User: A glutamine on one helix of my target, the DUF4351 domain-containing protein from Cyanophyceae, sits where a nanobody's CDR1 and CDR3 loops meet. I want to understand the site around it.

Target: MPFLSTIEENAQAKGKEIGARKTCQENIIKILSSRFANLPEKMIYTIKEIDDMSILENLLLPSIQVNSVEEFQQLIDSYVTQN

Starting nanobody: DVQLVESGGGLVQPGGSLRLSCAASGFTFSDYVMGWFRQAPGKEREFIGAIVVKGDETFYAVSEKGRFTISRDNSKNTLYLQMNSLRPEDTAVYYCAAARFVSGSANYQFYWGQGTLVTVSS

Here is the predicted structure of the unmutated complex.
């Protein structure tokens, strides 16, 4: 059963990665919501779409330091490149 | 050159206390938000809490409320994590991190320390 064992190992690793991303997204949203009234739903949606754990970790401390929702949006935009 | 060096890790018995230090150099300490993270074996790194150095405001992960206290000494450029009532599940490598937001800029400076190991075991 090497193929099935490999599938199971990949599924477990994927589940741990998904859980860690969700936890980090939730912390960022919680921090911003505690600091700023009426976060734009678009911003919350954007944060939940970030799949890169490195990006999410790099947004966490700045979510505590930014002076406005607009400043945090600018930071998000710097990481989320568009063509 | 920015450096963050954690220290104070070690072996401690359940119920014990430990104070971690993060010595910061190469930057103006008051311009940063600083925080503590930890990573247990086989787990992703998790947020513990952070402090806005300029304003002394602290934020904690919900799960760590009441046992851990973040503080700092600006004269020593040092961040602290006081950990009380330690449990085996607190065993992890503990990292400090620093981030600087320059108002009006999309650029962020973000730095990680190398970590210090805390083992909670009898």
């Amino acid at each position: 059963m090497p193929f099935l064992s490999t599938i199971e190992e990949n599924a477990q690793a994927k589940g741990k990665e998904i859980g860690a991303r969700k936890t980090c997204q939730e912390n960022i949203i919680k921090i911003l919501s505690s600091r700023f009234a009426n976060l734009p739903e678009k911003m919350i949606y954007t944060i939940k779409e970030i799949d890169d754990m490195s990006i999410l970790e790099n947004l966490l401390l700045p979510s505590i330091q930014v002076n406005s929702v607009e400043e945090f949006q600018q930071l998000i935009d710097s990481y989320v490149t568009q063509n | 050159d920015v450096q963050l060096v954690e220290s104070g890790g070690g072996l401690v018995q359940p119920g014990g206390s430990l104070r971690l230090s993060c010595a910061a150099s190469g930057f103006t300490f008051s311009d940063y938000v600083m925080g503590w993270f930890r990573q247990a074996p086989g787990k992703e790194r998790e947020f513990i809490g952070a402090i806005v150095v300029k304003g002394d405001e602290t934020f904690y992960a919900v799960s760590e409320k009441g046992r851990f206290t973040i503080s700092r000494d600006n004269s020593k450029n040092t961040l602290y994590l006081q950990m009380n009532s330690l449990r085996p599940e607190d065993t992890a490598v503990y990292y400090c991190a620093a981030a600087r937001f320059v108002s009006g800029s999309a650029n962020y400076q973000f730095y990680w320390g190398q970590g210090t190991l805390v083992t909670v075991s009898s």

Model: That is target Gln65, which hydrogen-bonds with both loops. Nearby, target Leu60, Leu61, Pro62 and Ile64 form a nonpolar patch covered by the nanobody's loops and framework. Every structure and outcome here is computed, so however reasonable an effect on binding looks, it is not a measurement.

Numbering runs sequentially along each chain, not by an antibody scheme. Mutations are always in the nanobody, and each mutant is built on and compared with the baseline, the best design so far.

User: What does A106G/Y108I do?

Model: In CDR3, Ala106 grazes target Gln74, Leu75 and Ser78, while Tyr108 rests on target Pro62 and Leu75 and hydrogen-bonds to Gln65. The mutant ranks far worse, with no reliable bound structure. Isoleucine may be a poor substitute for the broad ring, and glycine may loosen the loop.

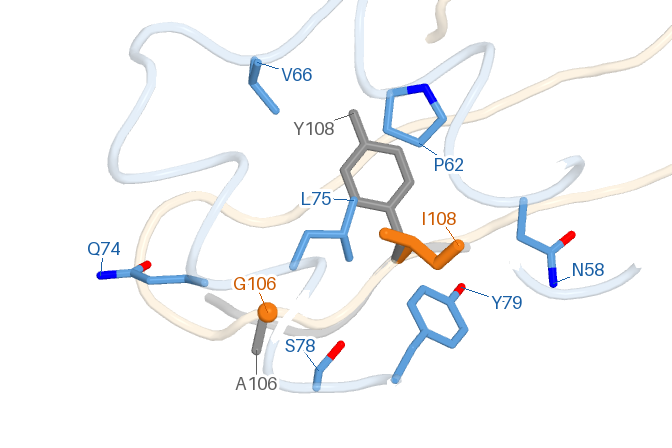
A106G/Y108I is overlaid on the baseline pose, with old side chains gray, new ones orange, and target residues, including Pro62 and Leu75, blue. Dashes in these pictures mark polar contacts in a single prediction; only those that persist from model to model count as bonds in the text.

User: And R100N/S103H, in the same loop?

Model: Arg100 only brushes target Gln65, and Ser103 has no lasting contact. This pair is predicted to bind worse, and its placement is uncertain. Such sparse contacts do not explain the loss.

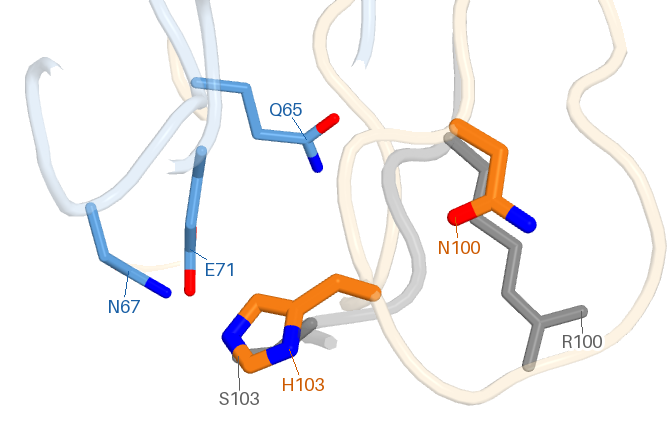
R100N/S103H is laid onto the baseline pose near target Gln65, Asn67 and Glu71.

User: What about adding charges with S103R/A106E?

Model: Ser103 has no steady partner, and Ala106 lies lightly against target Gln74, Leu75 and Ser78. The calculation strongly disfavors the mutant and settles on no convincing complex. One possibility is that the new glutamate sits uncomfortably near target Glu71, though the arginine could also be responsible.

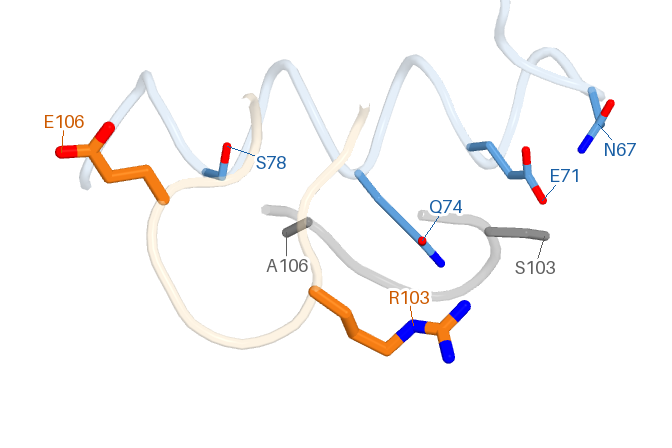
S103R/A106E appears on the baseline pose beside target Glu71, Gln74 and Ser78.

User: How does V33Y/F59W fare?

Model: Val33 in CDR1 nestles against target Leu61, Ile64 and Gln65, and Phe59 in CDR2 lies against target Arg35 and Ile64. Predicted binding is much worse. No dependable pose emerges, perhaps because these already occupied spaces cannot take larger side chains.

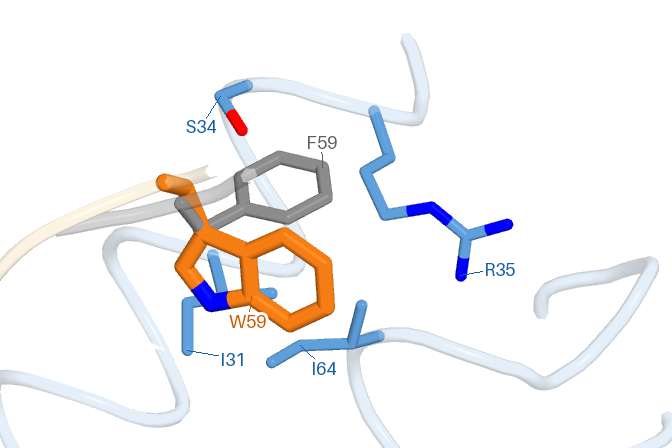
F59W is superimposed on the baseline pose among target Ile31, Ser34, Arg35 and Ile64.

User: What happens with D31L/R100S?

Model: Asp31 in CDR1 makes a backbone hydrogen bond with target Gln65, which the nanobody's Arg100 also skims. This mutant ranks far worse and cannot be placed with confidence. A backbone bond need not depend on the side chain, so the cause may be a change in loop shape.

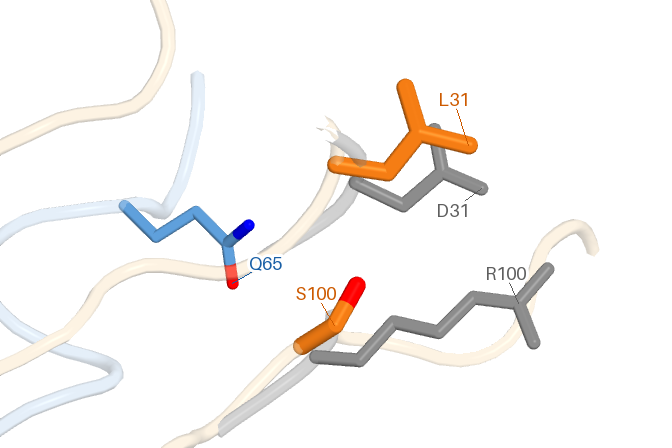
D31L/R100S is drawn on the baseline pose next to target Gln65.

User: And V33Y/V52L?

Model: Val33 sits against target Leu61, Ile64 and Gln65, while Val52 in CDR2 just reaches that same Ile64. The pair is heavily disfavored by the calculation, leaving no trustworthy contacts to inspect. Both mutants containing V33Y lose badly, which suggests crowding there, although neither isolates it.

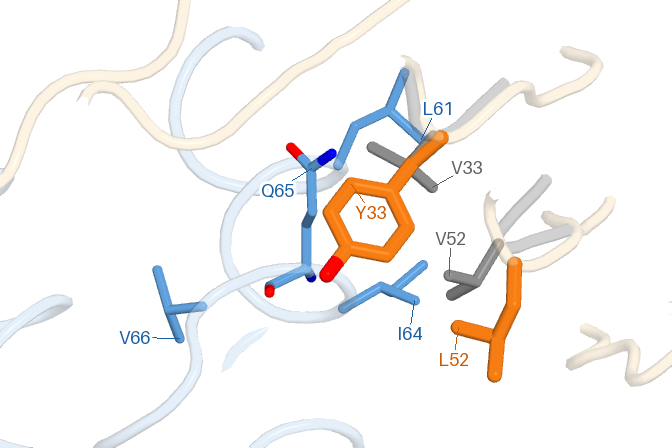
V33Y/V52L is overlaid on the baseline pose by target Leu61, Ile64 and Gln65.

User: What about R100V/G104Y?

Model: Arg100 has marginal contact with target Gln65, and Gly104, also in CDR3, has none that persists. The mutant is predicted to bind far worse, with no well-defined pose. The contacts offer no explanation, but glycine permits backbone turns that tyrosine may resist.

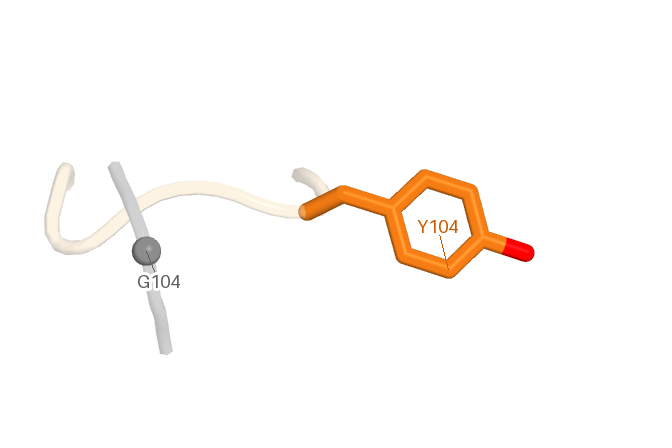
G104Y is shown on the baseline pose, with no target residue near enough to draw.

User: How does A50M/R100L compare?

Model: Ala50 in CDR2 lightly touches target Leu61 and Ile64, as Arg100 does target Gln65. It ranks much worse than the baseline, and its bound arrangement is unresolved. Methionine suits a nonpolar patch chemically but may be too long here, and losing the arginine could contribute.

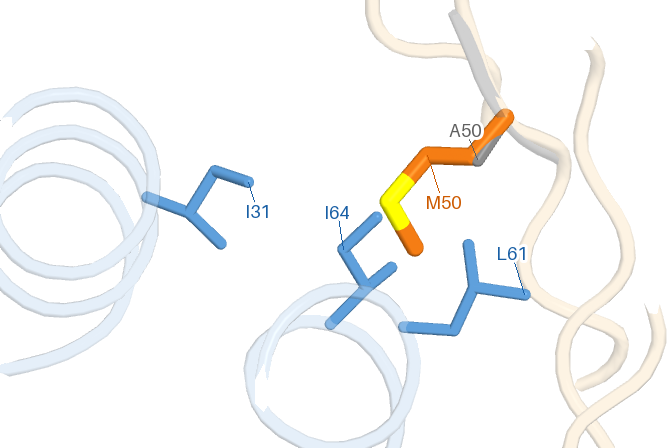
A50M is laid onto the baseline pose facing target Ile31, Leu61 and Ile64.

User: What does A98P/F101M change?

Model: In CDR3, Ala98 grazes target Leu61, while Phe101 leans on target Glu71 and makes a backbone hydrogen bond with Gln65. The calculation disfavors this mutant and gives it no reliable pose. Proline may distort the base of the loop, but its effect cannot be separated from the methionine's.

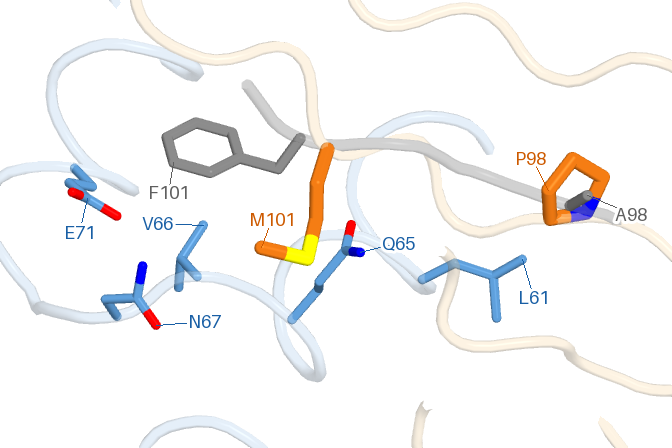
A98P/F101M appears on the baseline pose with target Leu61, Gln65 and Glu71.

User: And A97G/A106V?

Model: Ala97, at the start of CDR3, scarcely meets target Leu61, and Ala106 skims target Gln74, Leu75 and Ser78. This mutant ranks better, so both mutations enter the baseline.

Gly97 keeps the faint contact, and Val106 now packs against target Gln74. Elsewhere, nanobody Val62 gains contact with target Glu26, while nanobody Phe101 eases off target Glu71. Valine's extra methyl groups plausibly fill a small gap, though the glycine may also help the loop settle.

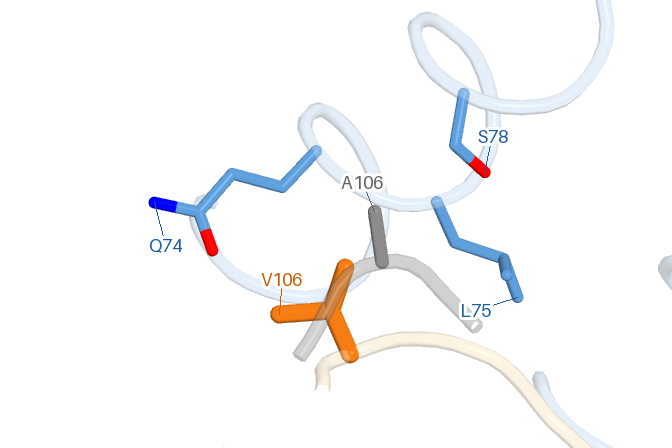
A106V is shown beside target Gln74, Leu75 and Ser78.

User: What does F59H/Y108A do to that baseline?

Model: Phe59 now contacts target Ile31, Arg35 and Ile64. Tyr108 covers target Pro62, Gln65, Val66 and Leu75, and hydrogen-bonds to the Val66 backbone. The mutant is predicted to bind far worse and has no credible pose. Histidine is more polar and alanine much smaller, so both probably sacrifice nonpolar packing.

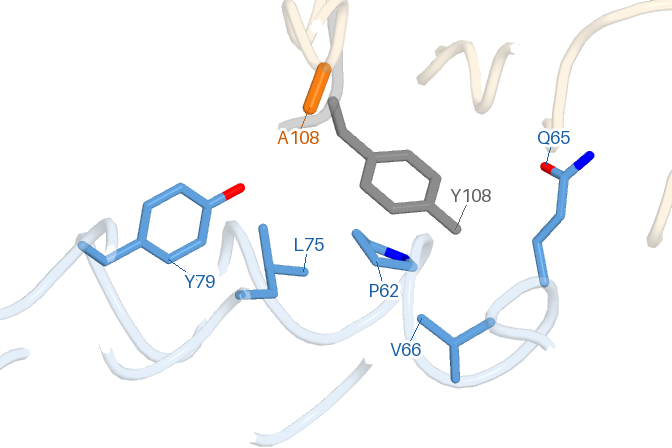
Y108A is overlaid on the baseline pose among target Pro62, Gln65, Val66 and Leu75.

User: What about A50F/F101H?

Model: Both original contacts are faint, Ala50 with target Leu61 and Ile64, and Phe101 with target Gln65 and Glu71. The calculation strongly disfavors the pair, and the complex is uncertain. As with A50M, a bulky group may lack room, although each comes with another mutation. Light contact need not mean spare space.

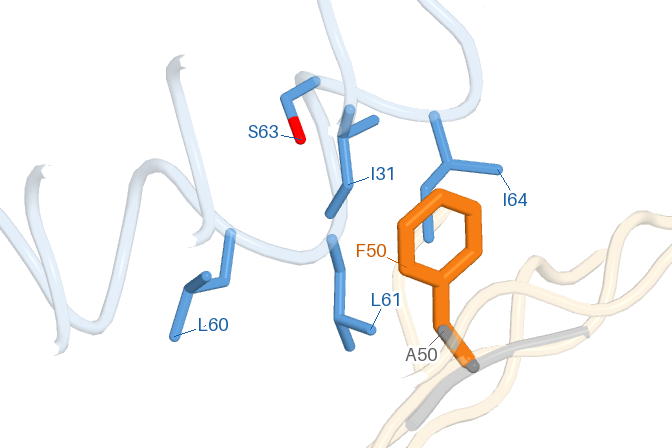
A50F is drawn on the baseline pose near target Ile31, Leu60, Leu61 and Ile64.

User: How does F59W/V106Y fare?

Model: Phe59 lies against target Ile31, Arg35 and Ile64, and Val106 against target Gln74. The result ranks far worse, without a dependable placement. Either larger ring could overfill its site, and F59W also appears in an earlier heavy loss.

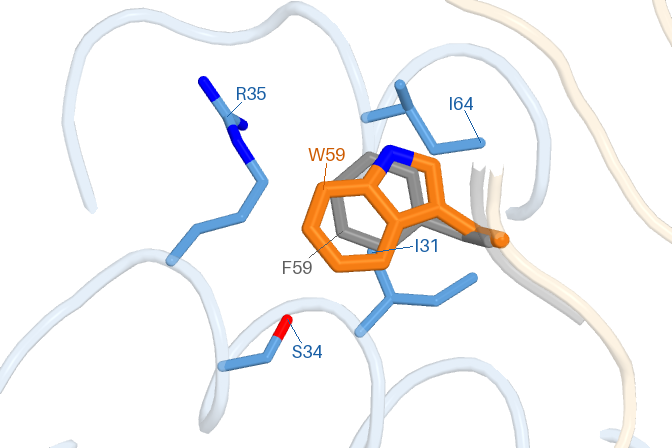
F59W is laid onto the baseline pose by target Ile31, Arg35 and Ile64.

User: And F101R/F110L?

Model: Phe101 only brushes target Gln65 and Glu71, while Phe110, later in CDR3, rests on target Asn58 and Pro62. The mutant is predicted to bind far better and becomes the baseline.

Arg101 packs against target Glu71, forms a salt bridge with it, and makes a backbone hydrogen bond with target Gln65. Leu110 retains the packing on target Asn58 alone, and framework Arg45 loses its salt bridge to target Glu57. Giving an acidic side chain a positive partner is the likeliest benefit, but the leucine's share is unknown.

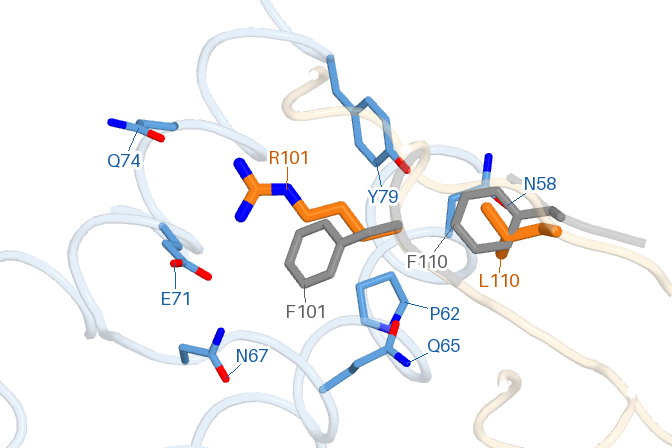
F101R/F110L is shown with target Asn58, Pro62, Gln65 and Glu71.

User: What happens with R101W/V106G?

Model: Arg101 engages target Glu71 and Gln65, and Val106 meets target Gln74. This combination ranks much worse. Trp101 preserves the packing and backbone hydrogen bond but cannot form the salt bridge, and Gly106 has no stable contact. Nanobody Asn107 also loses its hydrogen bond to target Ser78. These losses apparently outweigh a new contact between framework Glu44 and target Met53.

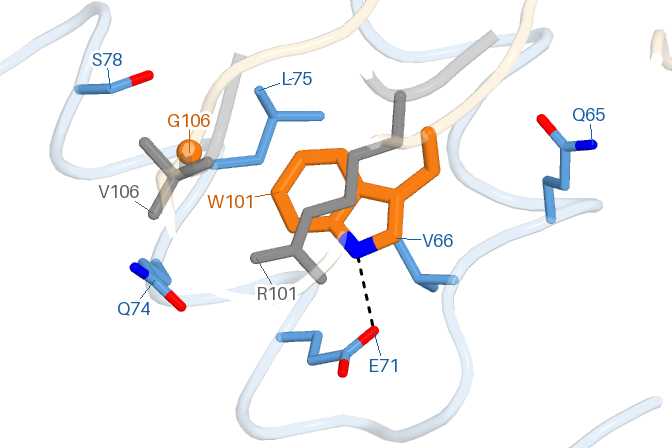
R101W/V106G appears beside target Gln65, Glu71, Gln74 and Ser78.

User: What about R100W/N107I?

Model: Arg100 grazes target Gln65, and Asn107 in CDR3 hydrogen-bonds to target Ser78. The pair is strongly disfavored by the calculation. Trp100 still only grazes its neighbor, while Ile107 makes no steady contact. The missing hydrogen bond is a plausible cause, although Arg100 may have a role that its target contacts do not reveal.

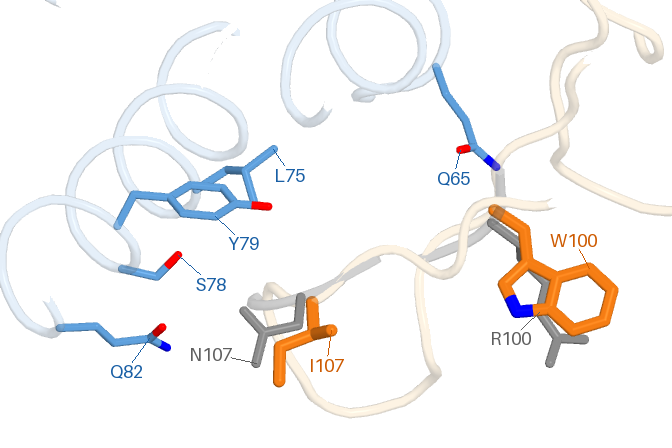
R100W/N107I is shown near target Gln65, Ser78, Tyr79 and Gln82.

User: How does A99V/Y108F compare?

Model: Ala99 in CDR3 sits on target Leu61, and Tyr108 spans target Pro62, Gln65, Val66 and Leu75. Predicted binding is worse. Phe108 keeps those contacts, Val99 additionally reaches target Pro62, and nanobody Arg101 gains a hydrogen bond to the backbone of target Gln65. However, nanobody Val33 loses its packing against target Leu61. The contacts give no clear answer: the larger Val99 may displace its neighbor, or the tyrosine hydroxyl may matter.

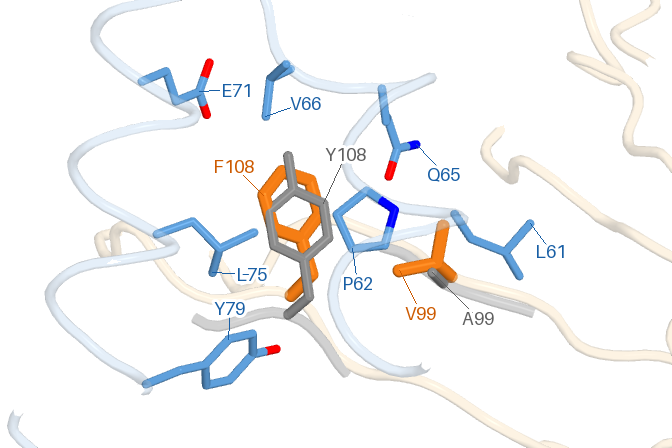
A99V/Y108F is drawn among target Leu61, Pro62, Gln65 and Leu75.

User: And R100Y/Y108L?

Model: Arg100 lies at the edge of target Gln65, and Tyr108 covers target Pro62, Gln65, Val66 and Leu75. The mutant ranks far worse, and no reliable complex is found. Leucine probably cannot reproduce the ring's flat surface, though replacing Arg100 again confounds the comparison.

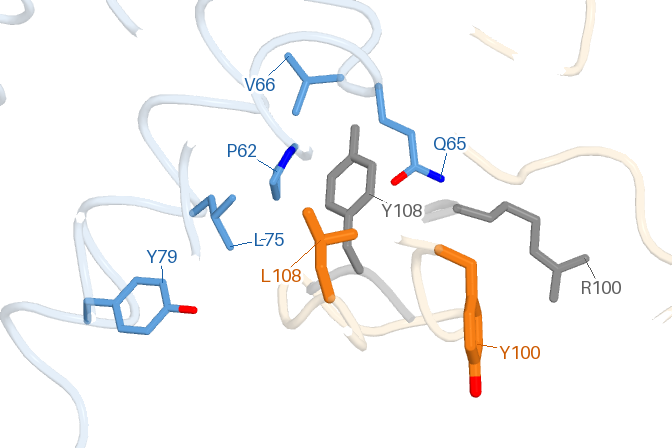
R100Y/Y108L is overlaid on the baseline pose near target Pro62, Gln65, Val66 and Leu75.

User: Which design ranks best overall?

Model: The one carrying A97G/F101R/A106V/F110L. It is predicted to bind far better than the starting nanobody, and its interface is modelled with confidence.

Its sequence: DVQLVESGGGLVQPGGSLRLSCAASGFTFSDYVMGWFRQAPGKEREFIGAIVVKGDETFYAVSEKGRFTISRDNSKNTLYLQMNSLRPEDTAVYYCGAARRVSGSVNYQLYWGQGTLVTVSS

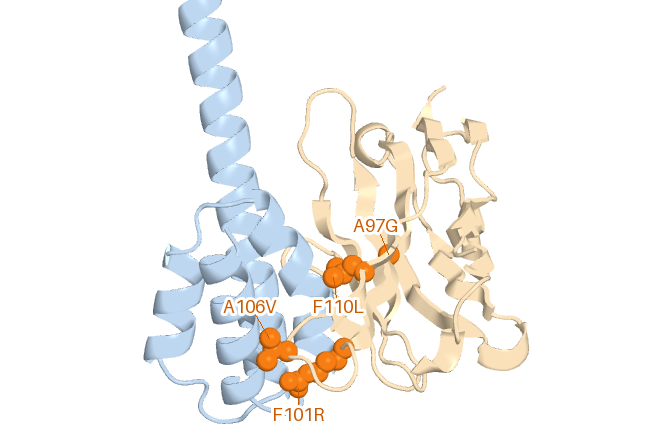
The whole complex shows the target in pale blue and the nanobody in pale orange, with side chains that differ from the start as orange spheres.

User: What does this target want from a binder?

Model: The predictions favor closely fitted nonpolar side chains over target Ile31, Leu60, Leu61 and Ile64, supplied by nanobody Val33, Phe37, Phe47, Phe59 and Ala99. The framework extends this surface, with backbone hydrogen bonds from Tyr60 and Ala61 to target Lys30 and from Val62 to target Asn27.

In CDR3, they favor a positive Arg101 against target Glu71 and Gln65, a compact Val106 on target Gln74, and a polar Asn107 for target Ser78. Aromatic Tyr108 covers the surface between target Pro62 and Leu75, and leucine suffices at nanobody position 110, beside target Asn58.

The calculation disfavors mutants that enlarge nanobody positions 33, 50, 59 or 99, put glycine, glutamate or tyrosine at 106, or replace Tyr108. Every mutant replacing nanobody Arg100 also ranks worse, despite its faint contact. Because the mutations come in pairs, these preferences are inferences, but together they favor keeping the nonpolar center snug and matching charges and hydrogen bonds around its edge.